Engineer: The binder covers a patch of loops and short helical stretches, with strand residues alongside, on the C-terminal/archaeal domain-containing protein of the cobalamin-independent methionine synthase MetE type, from bacteria.

The target is: MTAKFTPKGIATGIGSLPHLNPEEAVALVMESLPAFPFWPQLPKLSHLEGMTLQYAPGLPGLVEEGESCHMDTGDRGVGELDSFYGLVLGGAIDSFALKGDRAKGFAPFLEALNDAQKGSVKFIKGHVTGPVTLASALKDSRGREIVNDESFREAVSAQLAMNARWQIRKLRVFGAPVIIFLDEPVMEVFGSAYSTLDSETVLALWNPVLDAIREEEGISGIHCCGNTDWALLFEAGTDIVNFDAYNFMDKMTLYAAEAARFMEGGGALAWGIVPTSAEIKGESLDTLSERLEAGLAAFEAAGVDPALLRRQCLLTPSCGMGSLTVEETEMVFARLRELSDKYMRLWENL

The starting 89-residue minibinder is: RRRRRTADELRQRFSDFFMMMIQYRYGYDGPLDDDDLEALGDRLLDDLEDFLRRHRDDLDDDDYDDFEDMLEAAREQFNDLRDRARRRR

Backbone model:
């Protein structure tokens, strides 16, 4: 299903939670976000839940050692490219499944979806480490980032595309549209002196994953918690752009013209309006409503259609919550639910 | 050639530092203990500074100034991350 995504203030999360118990994490998600739940990554439970190792199995040349890994891009990795692409081109989607020991929140999430009241879940969210971030985090045997190796970075993107297909097929059986986010925190350094990333490489890495999501009739999103060149994300062909609205609203409003065209084409903005930091302790429904209203007003003053802006708005935490305490996470979810309930009612008839 | 290799090594070392900070800051992976974060961040930044000083003659003045500015910004970002981590406790 393409593009009839009109979230009107519905809320979802990013992906990571700080829990040591997967059933507890999933229960909190289902309780807090019953209409748009997501499966939780649990990085405090296991290093295998981290953004690199969670998605690394099956990559050509992969060498895992302790709590790290690299890709052998020499003879071994080159030799494994043929069998890797044999699986990709052969459509062997199940070979790219999340490994149970690396995504311990996924199976309990499926159980919770199966137990949910019919019709109560409106959307279902999965996620991948985005290919730019994953290729930047992976290194070859010499310690060089895989993003600088064209053949092996393409394999990273292909693997994530196949995993995204797998997640959609697993999740769509529950009868709601499936959303997959590419989590791209590395895009914070795009265009800086710290990074050799260019727009051609970024788009080439995103395209296979975004195409796979579209071909499976899913809805795609790209998430970056830091500030970045938002015009590139709006250009990418994703359905949703997710930004940290708590910290970077003034930066995003500089892109109001690009955002307007994106939304006119059917795209949605996901506002990371609830902070995933100690600042959560000082925020209330009222203070977060004021921030959201100020952001809406700024986009409107820049010429974005008020109805479009609200109809194509979803709410999220500002970032993942894997580094928070469980108590802080519960605060974030409580504020997010309150905010979402308020604005879904206000925007119901848009 | 030597200048290009030195600049490439510095960019890689900065990239390693920012990847560590991104992974920790955003809750995806990286150091799970604030004491380990502080020790690792301090070591990476000190190693960067030492490498930059030892290889000063391998860089032209503009590149050296750029890398010094990057180091200053990296230390500021690390201090902010460390302060945020301490407040969570």
């Amino acid at each position: 299903m393409t593009a009839k995504f009109t979230p009107k203030g519905i809320a979802t999360g990013i992906g990571s939670l700080p829990h040591l118990n997967p059933e507890e994490a999933v229960a909190l998600v289902m309780e807090s976000l019953p209409a748009f739940p997501f499966w939780p990554q649990l990085p405090k439970l296991s290093h295998l839940e981290g953004m690199t190792l969670q998605y690394a199995p099956g990559l050509p040349g992969l060498v895992e050692e302790g709590e790290s890994c690299h890709m052998d891009t020499g003879d071994r990795g080159v030799g494994e490219l043929d069998s890797f692409y044999g699986l990709v081109l052969g459509g062997a989607i199940d070979s790219f499944a999340l490994k149970g020991d690396r995504a311990k929140g996924f199976a309990p999430f499926l159980e919770a979806l199966n137990d949910a009241q019919k019709g109560s879940v409106k959307f279902i969210k999965g996620h991948v480490t985005g290919p730019v971030t994953l290729a930047s985090a992976l290194k070859d045997s010499r310690g060089r980032e895989i993003v600088n190796d064209e053949s092996f970075r393409e394999a990273v993107s292909a693997q994530l595309a196949m995993n995204a297909r797998w997640q959609i097929r697993k999740l769509r059986v529950f009868g709601a549209p499936v959303i997959i986010f590419l989590d791209e925190p590395v895009m914070e350094v795009f265009g800086s002196a710290y990074s050799t990333l260019d727009s051609e490489t970024v788009l080439a890495l995103w395209n296979p994953v975004l195409d796979a999501i579209r071909e499976e009739e899913g809805i795609s999103g790209i998430h970056c918690c830091g500030n970045t060149d938002w015009a590139l994300l709006f250009e990418a062909g994703t359905d949703i752009v997710n930004f940290d609205a708590y910290n970077f609203m003034d930066k995003m409003t500089l892109y109001a013209a690009e955002a307007a065209r994106f939304m006119e084409g059917g795209g949605a903005l996901a506002w990371g309006i609830v902070p995933t930091s100690a600042e959560i302790k000082g925020e209330s429904l009222d203070t977060l409503s004021e921030r959201l209203e100020a952001g809406l007003a700024a986009f409107e003053a820049a010429g974005v259609d008020p109805a479009l802006l609200r109809r194509q708005c979803l709410l999220t935490p500002s970032c993942g919550m894997g580094s928070l305490t469980v108590e802080e996470t519960e605060m974030v979810f409580a504020r997010l639910r309150e905010l979402s309930d308020k604005y879904m009612r206000l925007w119901e008839n848009l | 050639r030597r200048r290009r290799r030195t600049a490439d090594e510095l960019r890689q070392r900065f990239s390693d530092f920012f990847m560590m900070m991104i992974q920790y800051r955003y809750g995806y992976d990286g150091p799970l203990d604030d004491d380990d974060l502080e020790a690792l961040g301090d070591r990476l930044l000190d190693d960067l500074e030492d490498f930059l000083r030892r290889h000063r003659d391998d860089l032209d003045d503009d590149d050296y100034d750029d890398f010094e500015d990057m180091l200053e910004a990296a230390r500021e970002q690390f201090n902010d991350l460390r302060d945020r981590a301490r407040r969570r406790r």

Analyst: The binder's first helix and following loop supply most contacts, around target Met51, Pro185 and Tyr194. All structures here are modeled, so every binding effect is a prediction.

Engineer: Does p.Glu9Lys/p.Tyr28Pro/p.Ala73Met improve binding, or is it a liability?

Analyst: It's a predicted liability, so the start remains the running best. Of these binder residues only Tyr28 has steady contacts, against target Met51 and Pro185. Proline lacks its aromatic ring and backbone NH, which may matter, but the variant cannot be placed reliably.

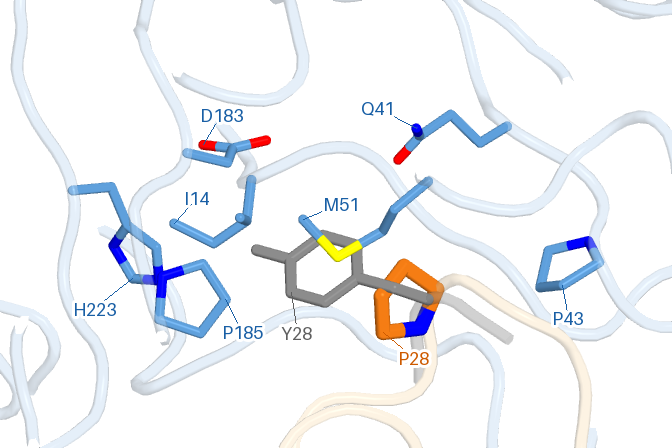
The p.Tyr28Pro change near target Met51 and Pro185, with the old side chain gray, the new orange and target residues blue. The close-ups each come from a single predicted structure, whose polar contacts are dashed; the description keeps to bonds found in a majority of the models.

Engineer: Does p.Glu9Tyr/p.Gln12Leu/p.Met70Leu compromise recognition of the target?

Analyst: Yes, predicted recognition suffers. Binder position 9 stays uninvolved, 12 stays marginal, and Leu70 meets target Ala193 and Tyr194 as methionine does. The contacts don't explain the decline.

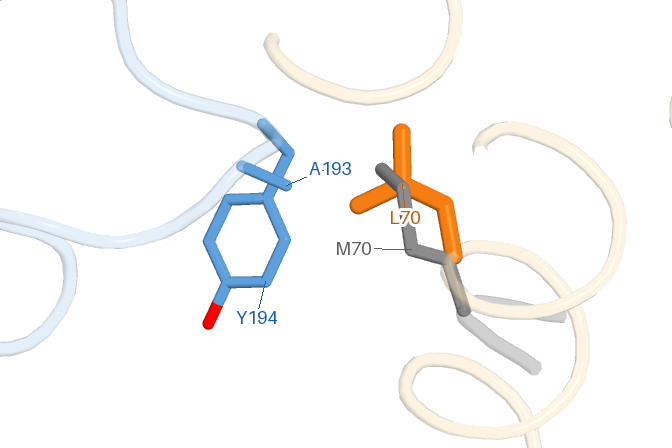
The p.Met70Leu change beside target Ala193 and Tyr194.

Engineer: Does p.Gln23Glu/p.Tyr26Met/p.Met70Glu loosen the binder's hold?

Analyst: No, the modeled hold becomes firmer, making this the running best. Binder Glu23 now reaches target Met51, and Glu70 hydrogen-bonds to target Ala193's backbone. Met26 trades target Cys225 for Asp183 and His223 and adds a backbone bond to target Ser16. Flexible methionine may fit better than a ring, though the changes share credit.

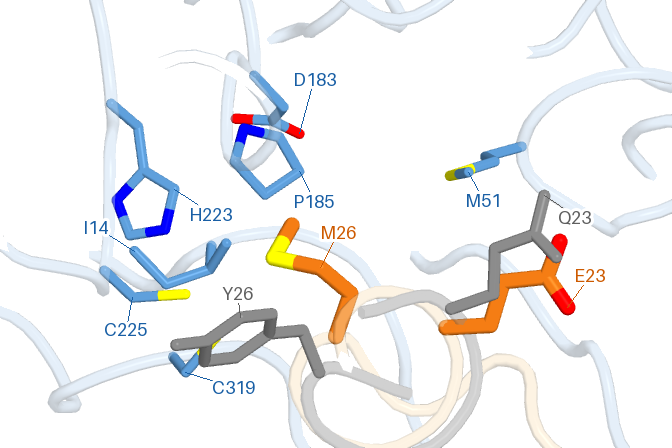
The p.Gln23Glu/p.Tyr26Met changes with target Met51, Asp183 and His223.

Engineer: Is p.Arg11Gly/p.Gln12Arg/p.Gln77Met an upgrade or a downgrade?

Analyst: A predicted downgrade. Glycine gives up most of binder Arg11's contact with target Tyr194 and may loosen the helix. The other two positions stay peripheral, while hydrogen bonds to target Ser323 disappear elsewhere.

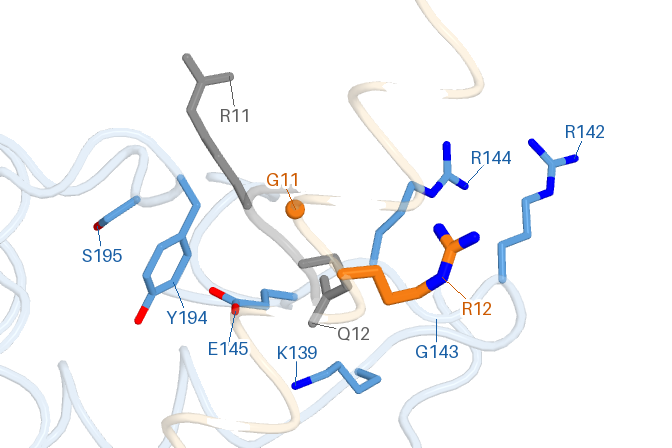
The p.Arg11Gly/p.Gln12Arg changes near target Gly143 and Tyr194.

Engineer: Give me a call on p.Glu23His/p.Arg25Asn/p.Tyr28Phe: keep, cut, or indifferent?

Analyst: Indifferent; computed binding is about flat, so the running best stands. Binder His23 only grazes target Met51, Asn25 loses the salt bridge to target Glu188, and Phe28 loses the hydrogen bond to target Gln41. New packing of binder Met26 against target Met51 may partly compensate.

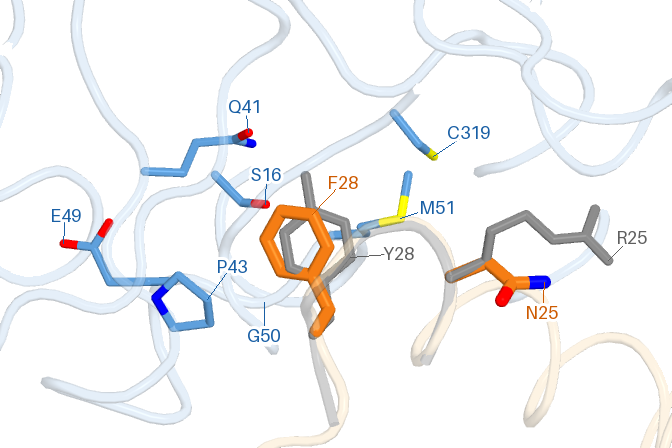
The p.Arg25Asn/p.Tyr28Phe changes with target Gln41, Met51 and Cys319.

Engineer: Does p.Arg11Leu/p.Asp29Asn/p.Asp66Glu help binding, or is it a liability?

Analyst: Neither; it's predicted neutral and isn't adopted. Binder Leu11 still rests on target Tyr194, Asn29 still hydrogen-bonds to target Ser323, and Glu66 stays marginal. Those first two contacts apparently need no charge.

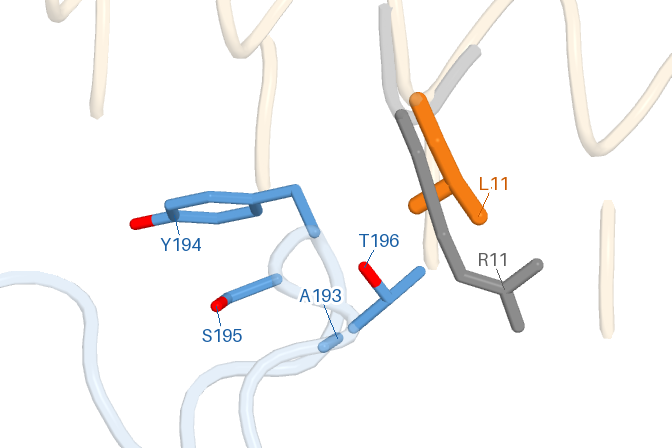
The p.Arg11Leu change beside target Tyr194.

Engineer: Does p.Asp16Phe/p.Glu23Asp/p.Arg84Leu compromise recognition?

Analyst: Yes, in the prediction. Binder Phe16 forfeits the salt bridge to target Lys139, the shorter Asp23 scarcely reaches target Met51, and Leu84 loses faint contact with target Asn247 and Glu279. Any of these could contribute.

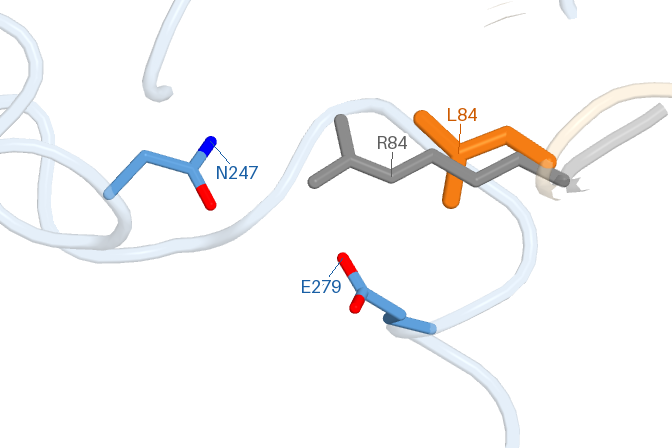
The p.Arg84Leu change near target Asn247 and Glu279.

Engineer: Does p.Phe67Glu/p.Glu70Tyr/p.Arg88His reduce how well the binder holds on?

Analyst: Yes, the expected hold is reduced. Binder positions 67 and 11 both stop packing against target Tyr194, and His88 loses the salt bridge to target Glu328. Tyr70 forms a backbone hydrogen bond with target Tyr194, seemingly too little compensation.

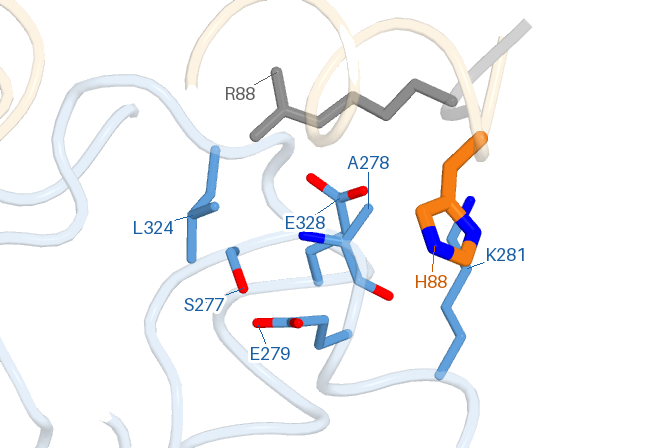
The p.Arg88His change near target Ala278 and Glu328.

Engineer: For binding, is p.Tyr28Trp an upgrade or a downgrade?

Analyst: A predicted upgrade, and the new running best. Binder Trp28 keeps the hydrogen bond to target Gln41 and contact with Met51, exchanging target Ser16 and Pro43 for Asp183 and Pro185. This round isolates one change, suggesting that a broader ring with a hydrogen-bond donor suits the site.

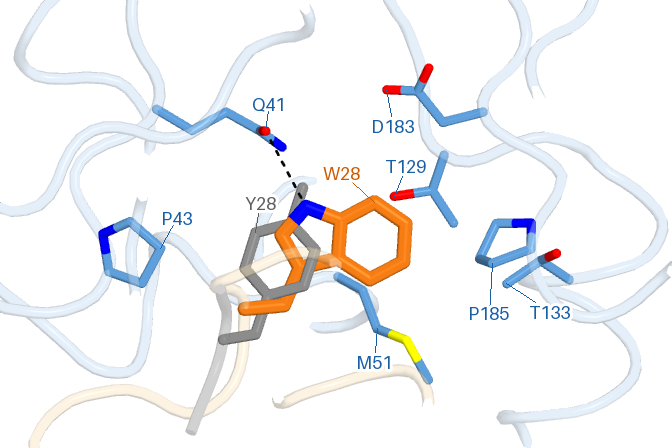
The p.Tyr28Trp change among target Gln41, Met51, Asp183 and Pro185.

Engineer: Your call on p.Arg11Leu/p.Glu23Tyr/p.Met26Trp: keep, cut, or indifferent?

Analyst: Cut; predicted binding is far worse, with no dependable bound arrangement. Binder Leu11 is tolerated in an earlier round, so suspicion falls on the new rings. Tryptophan may overcrowd Met26's place against target Asp183 and His223, but Tyr23 could also be responsible.

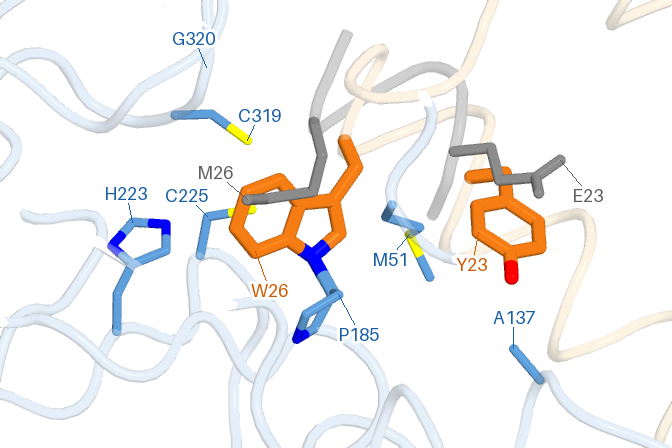
The p.Glu23Tyr/p.Met26Trp changes near target Met51, Pro185 and His223.

Engineer: Does p.Ile22Phe/p.Pro31Arg improve binding, or is it a liability?

Analyst: It improves predicted binding, and both changes carry forward. Binder Phe22 extends from target Pro185 and Val186 to Glu188 and Val189, plausibly covering this largely nonpolar patch better. Arg31 replaces a glancing contact with a salt bridge to target Glu67. Either could drive the gain.

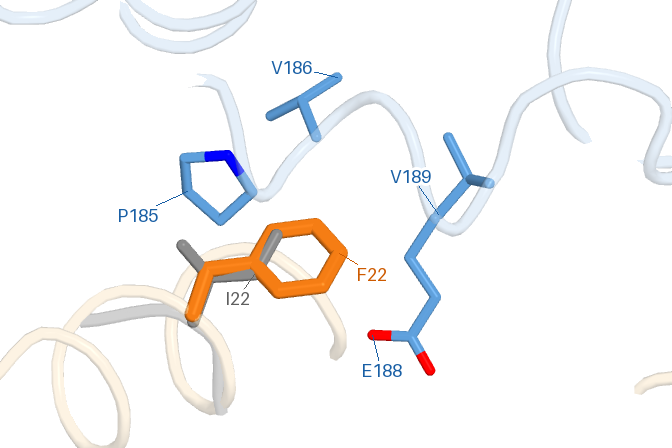
The p.Ile22Phe change against target Pro185, Val186, Glu188 and Val189.

Engineer: Does p.Met19Phe/p.Arg84Lys/p.Arg87Leu compromise recognition?

Analyst: No, modeled recognition improves, and this becomes the running best. Binder Phe19 keeps methionine's target neighbors Met51, Ser136, Ala137 and Val186, perhaps filling that space more fully. Lys84 hydrogen-bonds to target Asn247 and takes over binder Arg87's salt bridge to target Glu279. Their contributions can't be separated.

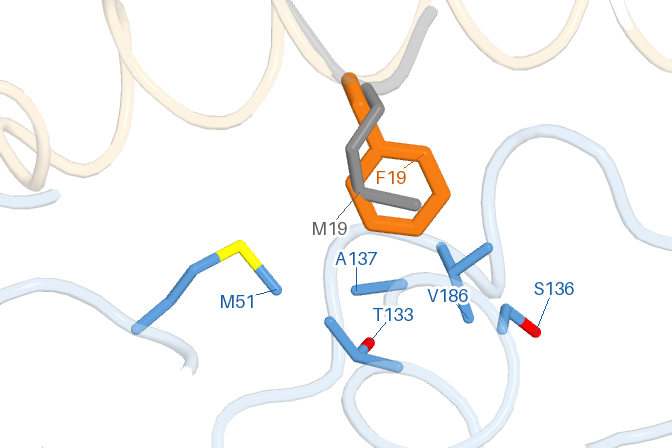
The p.Met19Phe change among target Met51, Ser136, Ala137 and Val186.

Engineer: Does p.Arg11Met/p.Asp29Tyr weaken the hold?

Analyst: Yes, the computed hold weakens. Binder Met11 retains target Tyr194 but swaps Thr196 for Ser195, while Tyr29 finds no steady partner. The cost may be indirect, since binder Glu70 loses its bond to target Ala193 and Trp28 leaves target Thr133.

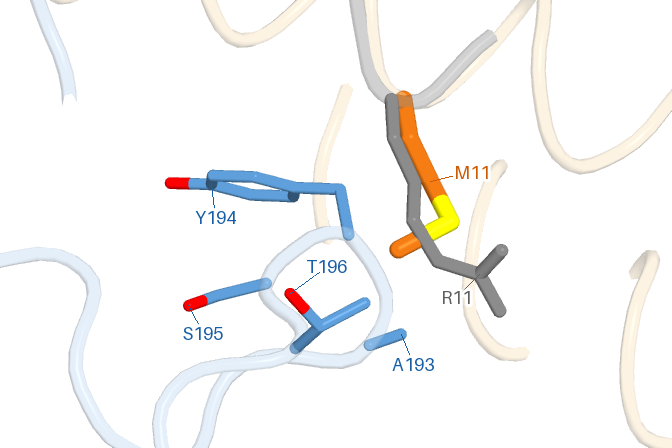
The p.Arg11Met change beside target Tyr194, Ser195 and Thr196.

Engineer: Is p.Phe18Tyr/p.Phe22Trp/p.Gln77Glu an upgrade or a downgrade?

Analyst: Neither; a predicted sideways move, not carried forward. Binder Tyr18 keeps the same partners, and Trp22 adds a hydrogen bond to target Glu188. However, binder Glu77 puts a like charge near that glutamate, and Phe19 loses target Val186, so the effects may cancel.

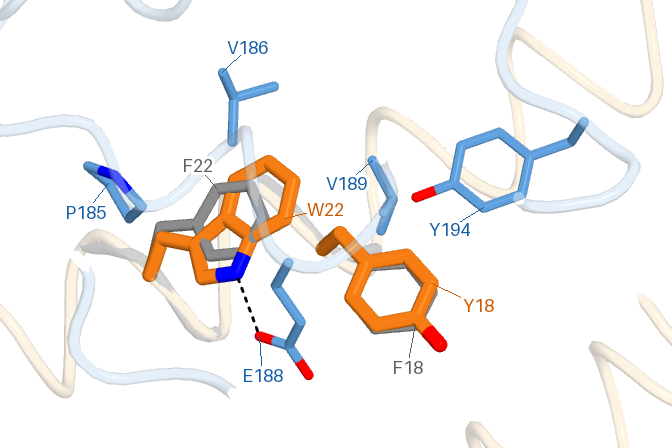
The p.Phe18Tyr/p.Phe22Trp changes with target Glu188, Val189 and Tyr194.

Engineer: And p.Asp83Arg: keep, cut, or indifferent?

Analyst: Indifferent; expected binding is about level, and the running best stands. Neither side chain steadily touches the target, which probably explains why reversing the charge matters little.

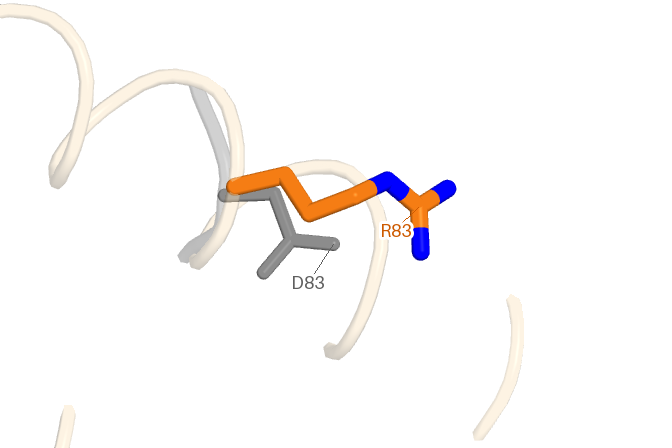
The p.Asp83Arg change, with no target residue close enough to draw.

Engineer: Which design is best overall?

Analyst: The one carrying p.Met19Phe/p.Ile22Phe/p.Gln23Glu/p.Tyr26Met/p.Tyr28Trp/p.Pro31Arg/p.Met70Glu/p.Arg84Lys/p.Arg87Leu. It is predicted to bind far better than the start, with a confidently modeled interface.

Its sequence is: RRRRRTADELRQRFSDFFFMMFEYRMGWDGRLDDDDLEALGDRLLDDLEDFLRRHRDDLDDDDYDDFEDELEAAREQFNDLRDKARLRR

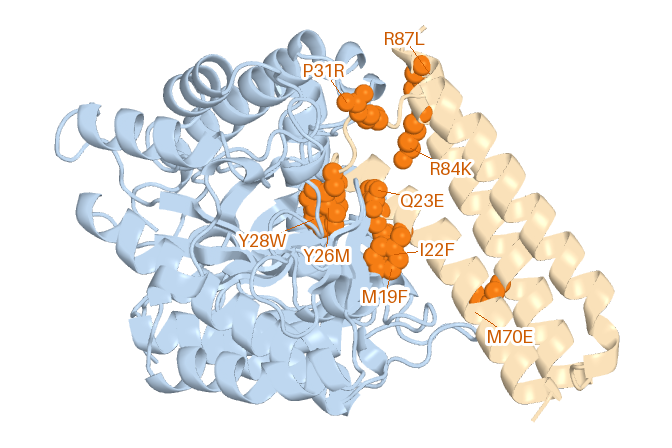
The whole final complex, with the target pale blue, the binder pale orange and side chains that differ from the start as orange spheres.

Engineer: What does this target want from a binder?

Analyst: The predictions favor a hydrophobic center over target Met51, Pro185 and Val186: phenylalanines at binder positions 19 and 22, flexible methionine at 26, and tryptophan at 28, which also bonds to target Gln41. Only the tryptophan's benefit is shown in isolation.

Around target Tyr194, they favor binder rings at 14, 18 and 67, arginine or leucine at 11, and Glu70 bonding to the neighboring backbone. Binder Arg25, Lys84 and Arg88 complement target Glu188, Glu279 and Glu328, though the first pairing appears dispensable.

They disfavor combinations that put proline at binder position 28, glycine at 11, or bulky rings at both 23 and 26, and those that strip packing from target Tyr194.